User: The target is 2,4-dihydroxyhept-2-ene-1,7-dioic acid aldolase from Paracoccus: MARPFAGGSGMRLSAHLPTTRPVPIMTTAARHFAHKVAVEQDEGSARIAFPGGTGVMTADAAGLALMIEAESAEAAERVRQVFEGHLLRFAHRESPKPLVWTEIQPAPPL

The starting design is a 67-residue minibinder: RFRRYYYRGRLSERLSDEEFRRIFEREELRDQERFLREFFRENGGVSDEELRELLREEYEWWRNLFQ

The predicted pose of the binder on its target:
Amino acid sequence: MARPFAGGSGMRLSAHLPTTRPVPIMTTAARHFAHKVAVEQDEGSARIAFPGGTGVMTADAAGLALMIEAESAEAAERVRQVFEGHLLRFAHRESPKPLVWTEIQPAPPL
Amino acid sequence: RFRRYYYRGRLSERLSDEEFRRIFEREELRDQERFLREFFRENGGVSDEELRELLREEYEWWRNLFQ
Repeated sequence: MARPFAGGSGMRLSAHLPTTRPVPIMTTAARHFAHKVAVEQDEGSARIAFPGGTGVMTADAAGLALMIEAESAEAAERVRQVFEGHLLRFAHRESPKPLVWTEIQPAPPL
Repeated sequence: RFRRYYYRGRLSERLSDEEFRRIFEREELRDQERFLREFFRENGGVSDEELRELLREEYEWWRNLFQ
């Protein structure tokens, strides 16, 4: 009867930051976040363990693919503010526009 | 100095507003100011007013996460 605690209002969001410098921006952001929270990274991706949710950035041919998975919509919004805010700040030389976040379905249980 | 409370997912590790403010002002404010001035130096610099707003954003972002 024990089921995973899925959270009745959990939320998953995705966005994309267009940039010609995805790895340098990702590395700068990951290093900054690591002073405050746990970060796991490799050469092409980083996962940030924010309070209340997880941020993921993945380098691709057009920039950084971003995902947020959080325990509630309110937690997702707090994570989005800090995550997007820093990424736009670090990408400021390219004058990035505010990101467009799309809610996506939670991963189905296996 | 921030607690990594996310690994427990519990409010028992969060900081009060007063504790967070003291830690940020004592331990992070100067480091963040220096980082932001250096980061923007190659891009026309940053005014004192702009810097104050950037530091306010940094404070509020983390305060909201660690409450």

How does it sit?

Advisor: All structures and binding effects here come from computer prediction, not laboratory measurement. The binder's third helix lays W61, W62 and L65 on a largely hydrophobic target patch around F50 and V82, while its E57 and E58 pair with target R89. From the second helix, F35, L36, F39 and F40 cover target R89, F90 and H92. Each candidate is compared with the reference, the best design so far.

User: What does F2W/E28K/E57T do? Binder F2 rests on target K36, E28 grazes it, and E57 pairs with target R89.

Advisor: Predicted binding is reduced. W2 only brushes target Q41, K28 hydrogen-bonds to the target's H35 backbone, and T57 hardly reaches R89. Losing that salt bridge may be part of the cost.

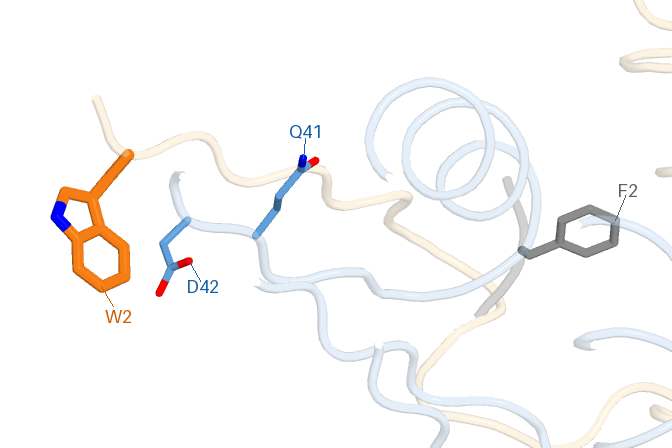
F2W near target Q41 and D42, with the old binder laid onto the new pose; old side chains are gray, new ones orange and target residues blue. Only one of the repeated predictions is pictured each time, with dashes for its possible hydrogen bonds; the text follows the consensus of the predictions, so the two can differ.

User: And Y6A/F40Y/W61F?

Advisor: Binder Y6 grazes target P51, F40 lies on H92, and W61 spans Q81, V82, G85, H86 and R89. The result is a predicted loss. A6 has no stable contact and Y40 keeps H92, but F61 gives up Q81 and R89. The smaller ring probably covers this helix less well.

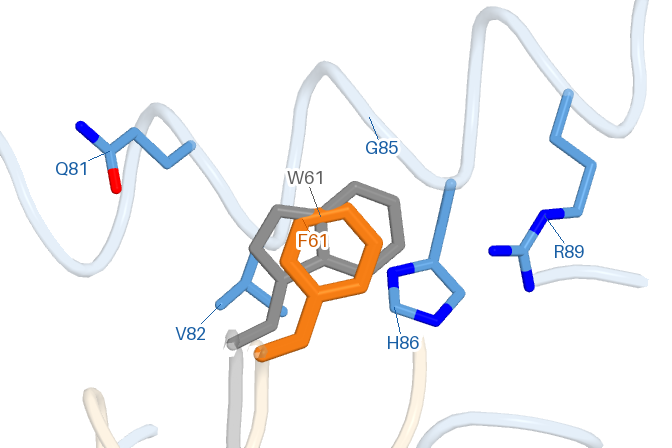
W61F beside target Q81, V82, G85, H86 and R89.

User: What about F39Y/F40L/E42Q? Binder F39 sits on target F90 and H92, F40 on H92, and E42 skims R93.

Advisor: This candidate has reduced predicted binding. Q42 still skims R93, but Y39 only grazes R89 and H92, and L40 lets go. The phenylalanines seem better suited to packing against the target's rings.

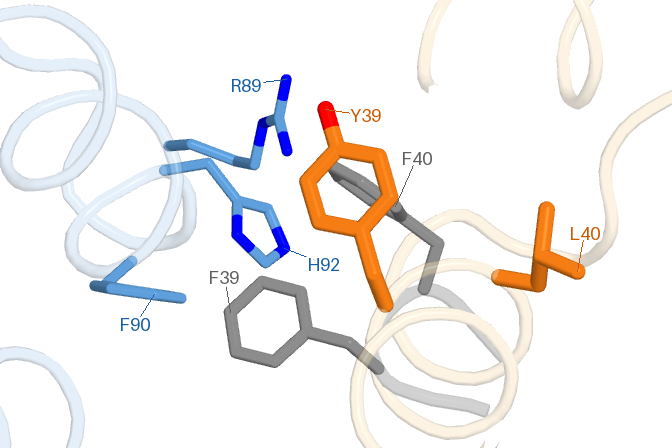
F39Y/F40L near target R89, F90 and H92.

User: How does F39M/N43M/E57V fare? Besides binder F39 and E57, it replaces N43, which lies against target H92 and R93.

Advisor: The predicted loss is large, and no reliable binding arrangement emerges. Removing an aromatic ring and a salt bridge together may be too much, though their shares cannot be separated.

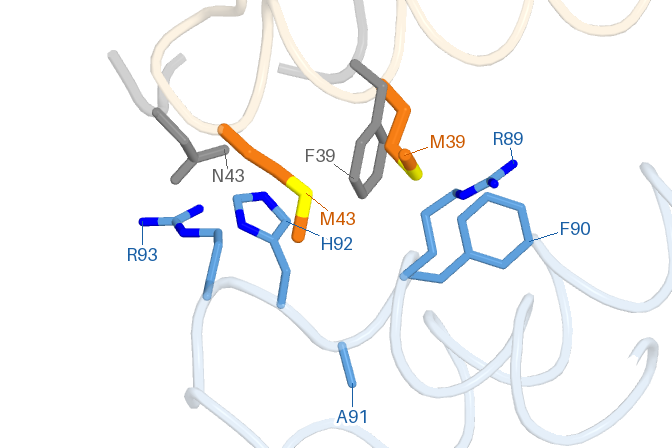
N43M/F39M near target R89, F90, H92 and R93, with the candidate laid onto the earlier pose.

User: Take Y5F/L36M/E42D/L54P. Binder Y5 has no stable contact, E42 skims target R93, and L36 and L54 touch R89, L54 also through a backbone hydrogen bond.

Advisor: Predicted binding is reduced. F5 stays free, P54 keeps the hydrogen bond, and D42 gains a backbone hydrogen bond with R93. However, packing on R89 thins at both binder positions, and binder N43 leaves H92 and R93, which may outweigh the new bond.

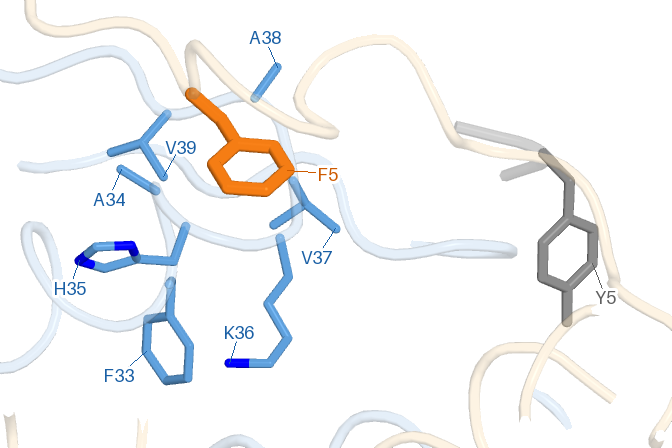
Y5F near target A34, K36 and V37, with the old binder laid onto the new pose.

User: What happens with R4Y/Y6F/F35K/F40L?

Advisor: Binder R4 has no lasting partner, Y6 grazes target P51, F35 rests on F90, and F40 on H92. Predicted binding is sharply reduced, with no dependable placement of the binder. A charged lysine plausibly suits F90 poorly, and another ring disappears at the same time.

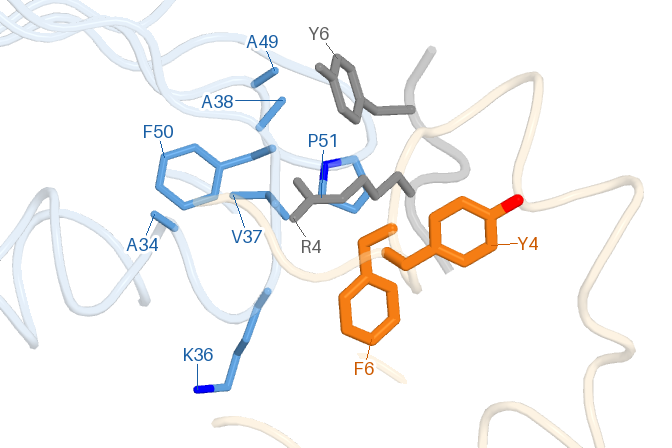
Y6F/R4Y near target K36, V37, F50 and P51, with the candidate laid onto the earlier pose.

User: And L36W/E58D/F66Y? Binder L36 touches target R89 and F66 touches P51, while E58 hydrogen-bonds to H32 and H86 and pairs with K36 and R89.

Advisor: Predicted binding is essentially unchanged, so the reference stays. The shorter D58 keeps only its bond to H86, Y66 stays on P51, and W36 spreads over H86, R89 and F90. That broader packing may offset the lost polar contacts.

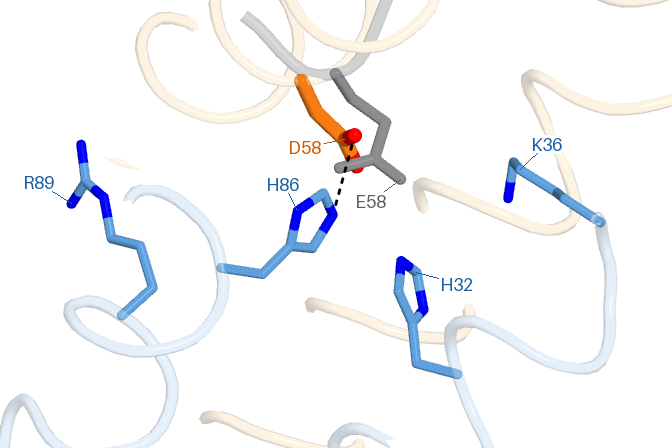
E58D among target H32, K36, H86 and R89.

User: What of Y6A/G9E/L11F/W61F? Binder G9 and L11 have no stable contacts, Y6 grazes target P51, and W61 covers the helix around V82.

Advisor: It brings a predicted loss, and the binder's position is uncertain. Shrinking W61 is again a suspect, although the loop replacements could contribute.

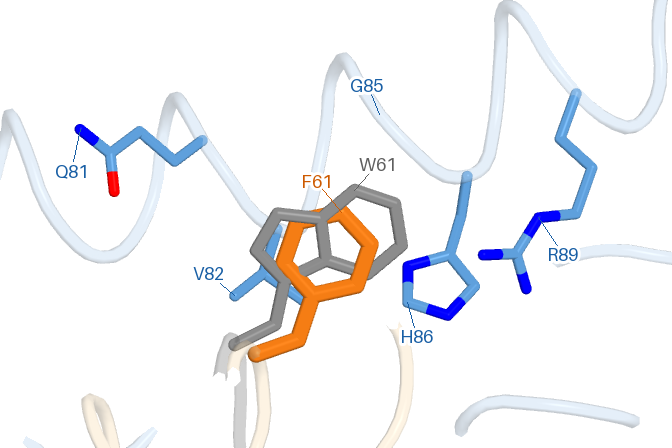
W61F with target Q81, V82, G85, H86 and R89.

User: How about Y6F/E57G/F66L? Binder Y6 and F66 meet target P51, the former lightly, and E57 pairs with R89.

Advisor: Predicted binding is reduced. F6 and G57 make no lasting contact, L66 just brushes P51, and contacts around target H92 rearrange. Glycine removes the salt bridge and tends to loosen helices, either of which could matter.

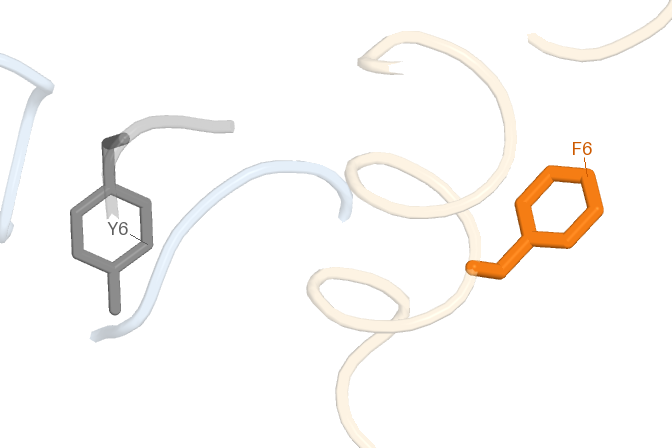
Y6F, with the old binder laid onto the new pose and no target residue close enough to draw.

User: Consider L36A/L54F/L65F. Binder L36 and L54 touch target R89, and L65 nestles among F50, P51, R78, V79 and V82.

Advisor: A predicted loss follows. F65 keeps the same neighbours, but binder F66 leaves P51. F54 touches R89 without the backbone bond, and A36 loses contact. Alanine is probably too short there.

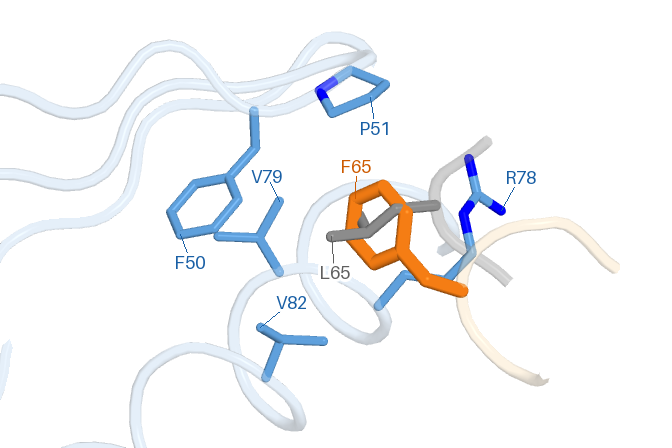
L65F among target F50, P51, R78, V79 and V82.

User: What does R8F/D31R/L36Y do? Binder R8 and D31 have no stable contacts, and L36 touches target R89.

Advisor: Predicted binding is improved, and this becomes the reference. Y36 packs against target H32 and R89 and hydrogen-bonds to R89, while R31 packs and hydrogen-bonds with H35. F8 remains free. The new contacts likely outweigh the loss of binder E58's pairing with K36 and L54's backbone bond, though no single replacement can be credited.

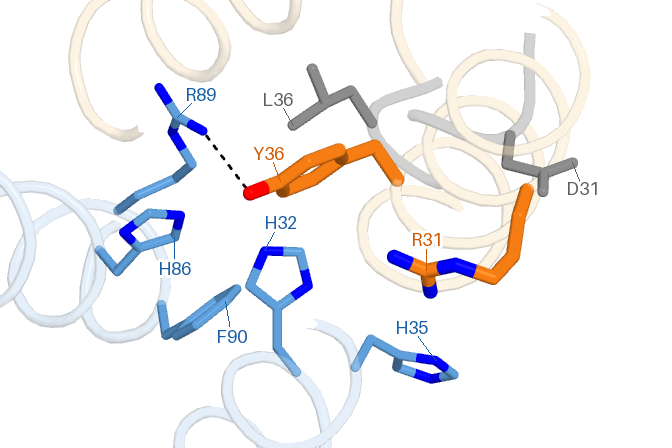
L36Y/D31R with target H32, H35, H86, R89 and F90.

User: Building on that, what about R3Y/Y6P/G9P? None of these binder residues now holds the target.

Advisor: Predicted binding stays about level, and the candidate is not kept. The new residues make no stable contacts either, which may explain the tolerance, although binder E28 slips off target K36.

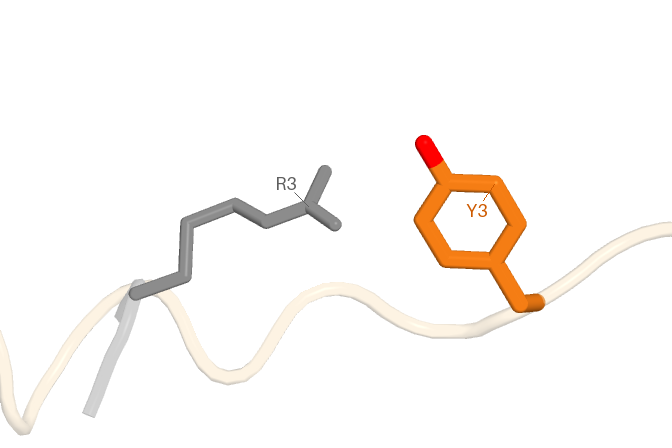
R3Y, with the old binder laid onto the new pose and no target residue near enough to draw.

User: And Y6P/F40Y/W61F? Binder Y6 is free, F40 lies on target H92, and W61 stretches from Q81 to R89.

Advisor: The outcome is a predicted loss. P6 stays free and Y40 keeps H92, but F61 retains only V82 and H86. Every candidate with W61F has a predicted loss, suggesting that tryptophan's breadth matters.

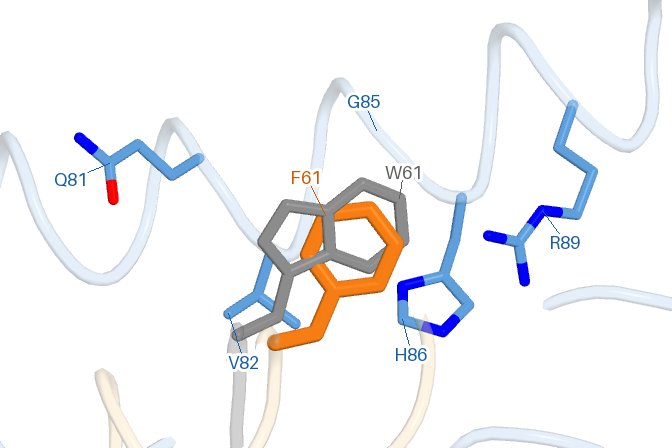
W61F against target Q81, V82, G85, H86 and R89.

User: How does F39W/L54M/E58F/F66Y fare?

Advisor: Binder F39 touches target T28, F90 and H92, L54 touches R89, E58 bonds with H32, H86 and R89, and F66 rests on P51. Predicted binding is greatly reduced, and no trustworthy arrangement appears. Phenylalanine cannot replace E58's polar bonds, and W39 may crowd its site.

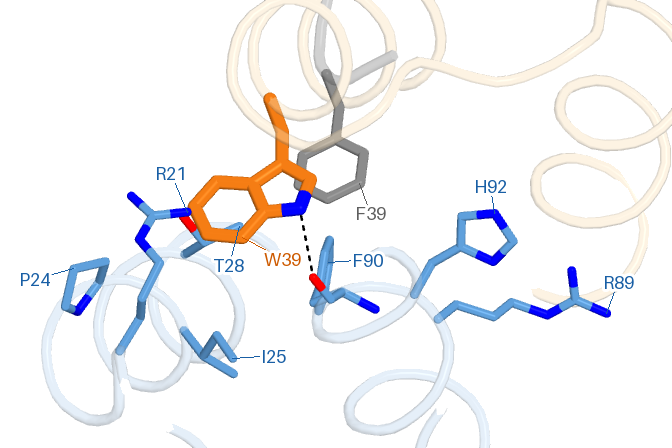
F39W near target T28, R89, F90 and H92.

User: What about Y6P/E25N/Q32E/L54V? Binder Y6 and E25 are free, Q32 grazes target K36, and L54 touches R89.

Advisor: There is a predicted gain, making this the reference. Binder E32 forms a salt bridge with target K36 and hydrogen-bonds to target H32. V54 stays on R89, while P6 and N25 remain free. The binder shifts, bringing its F8 and F24 onto K36 and W62 onto V37, though R31 loses its bond to H35. An acid between a lysine and a histidine is a plausible contributor, but it is not tested alone.

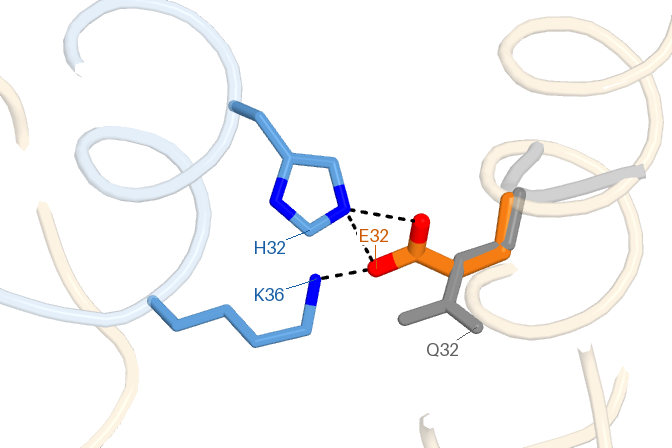
Q32E with target H32 and K36.

User: And Y7D/F8Y/E28D/E58M? Binder Y7 now rests on target V37, F8 packs and backbone-bonds with K36, E28 pairs with K36, and E58 bonds with H32, H86 and R89.

Advisor: The predicted loss is large. D28 keeps its salt bridge, but D7 and Y8 only brush the target, and M58 hardly meets H86 and R89. Binder Y36 also loses its bond to R89. Stripping the acid from this polar site probably hurts, as may the loosened loop, despite new contacts from binder R3, R4 and Y5.

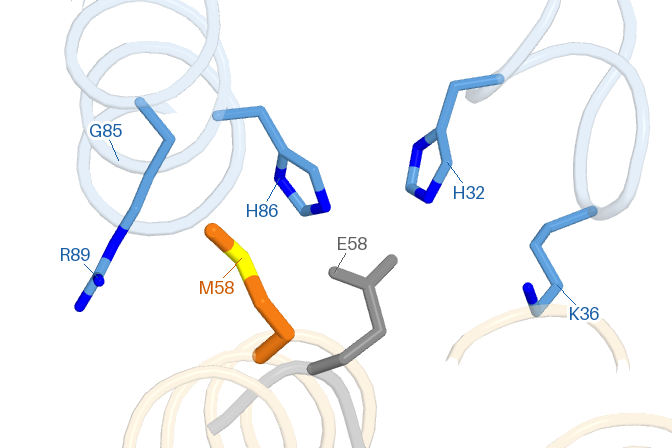
E58M among target H32, K36, G85, H86 and R89.

User: Which design is best overall?

Advisor: The reference carrying Y6P/R8F/E25N/D31R/Q32E/L36Y/L54V, which has a confidently modelled interface and a large predicted gain over the start: RFRRYPYFGRLSERLSDEEFRRIFNREELRREERFYREFFRENGGVSDEELREVLREEYEWWRNLFQ

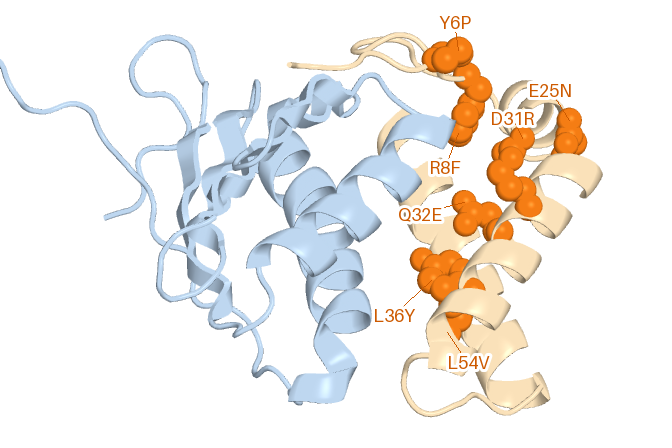
The final complex, with the target pale blue, the binder pale orange and side chains that differ from the start as orange spheres.

User: What does this target want from a binder?

Advisor: The predictions favor broad hydrophobic coverage flanked by acids. Binder W61, W62, L65 and F66 cover the patch around target F50, P51 and V82, while binder F35, F39 and F40 cover target F90 and H92. Target R89 suits binder E57, E58 and a tyrosine at 36 that both packs and hydrogen-bonds. Target K36 suits acids at binder 28 and 32, with F8 alongside.

The predictions disfavor shrinking binder W61, replacing the second helix's phenylalanines, removing the acid at 57 or making 58 hydrophobic. Because replacements always come in groups, these preferences remain inferences.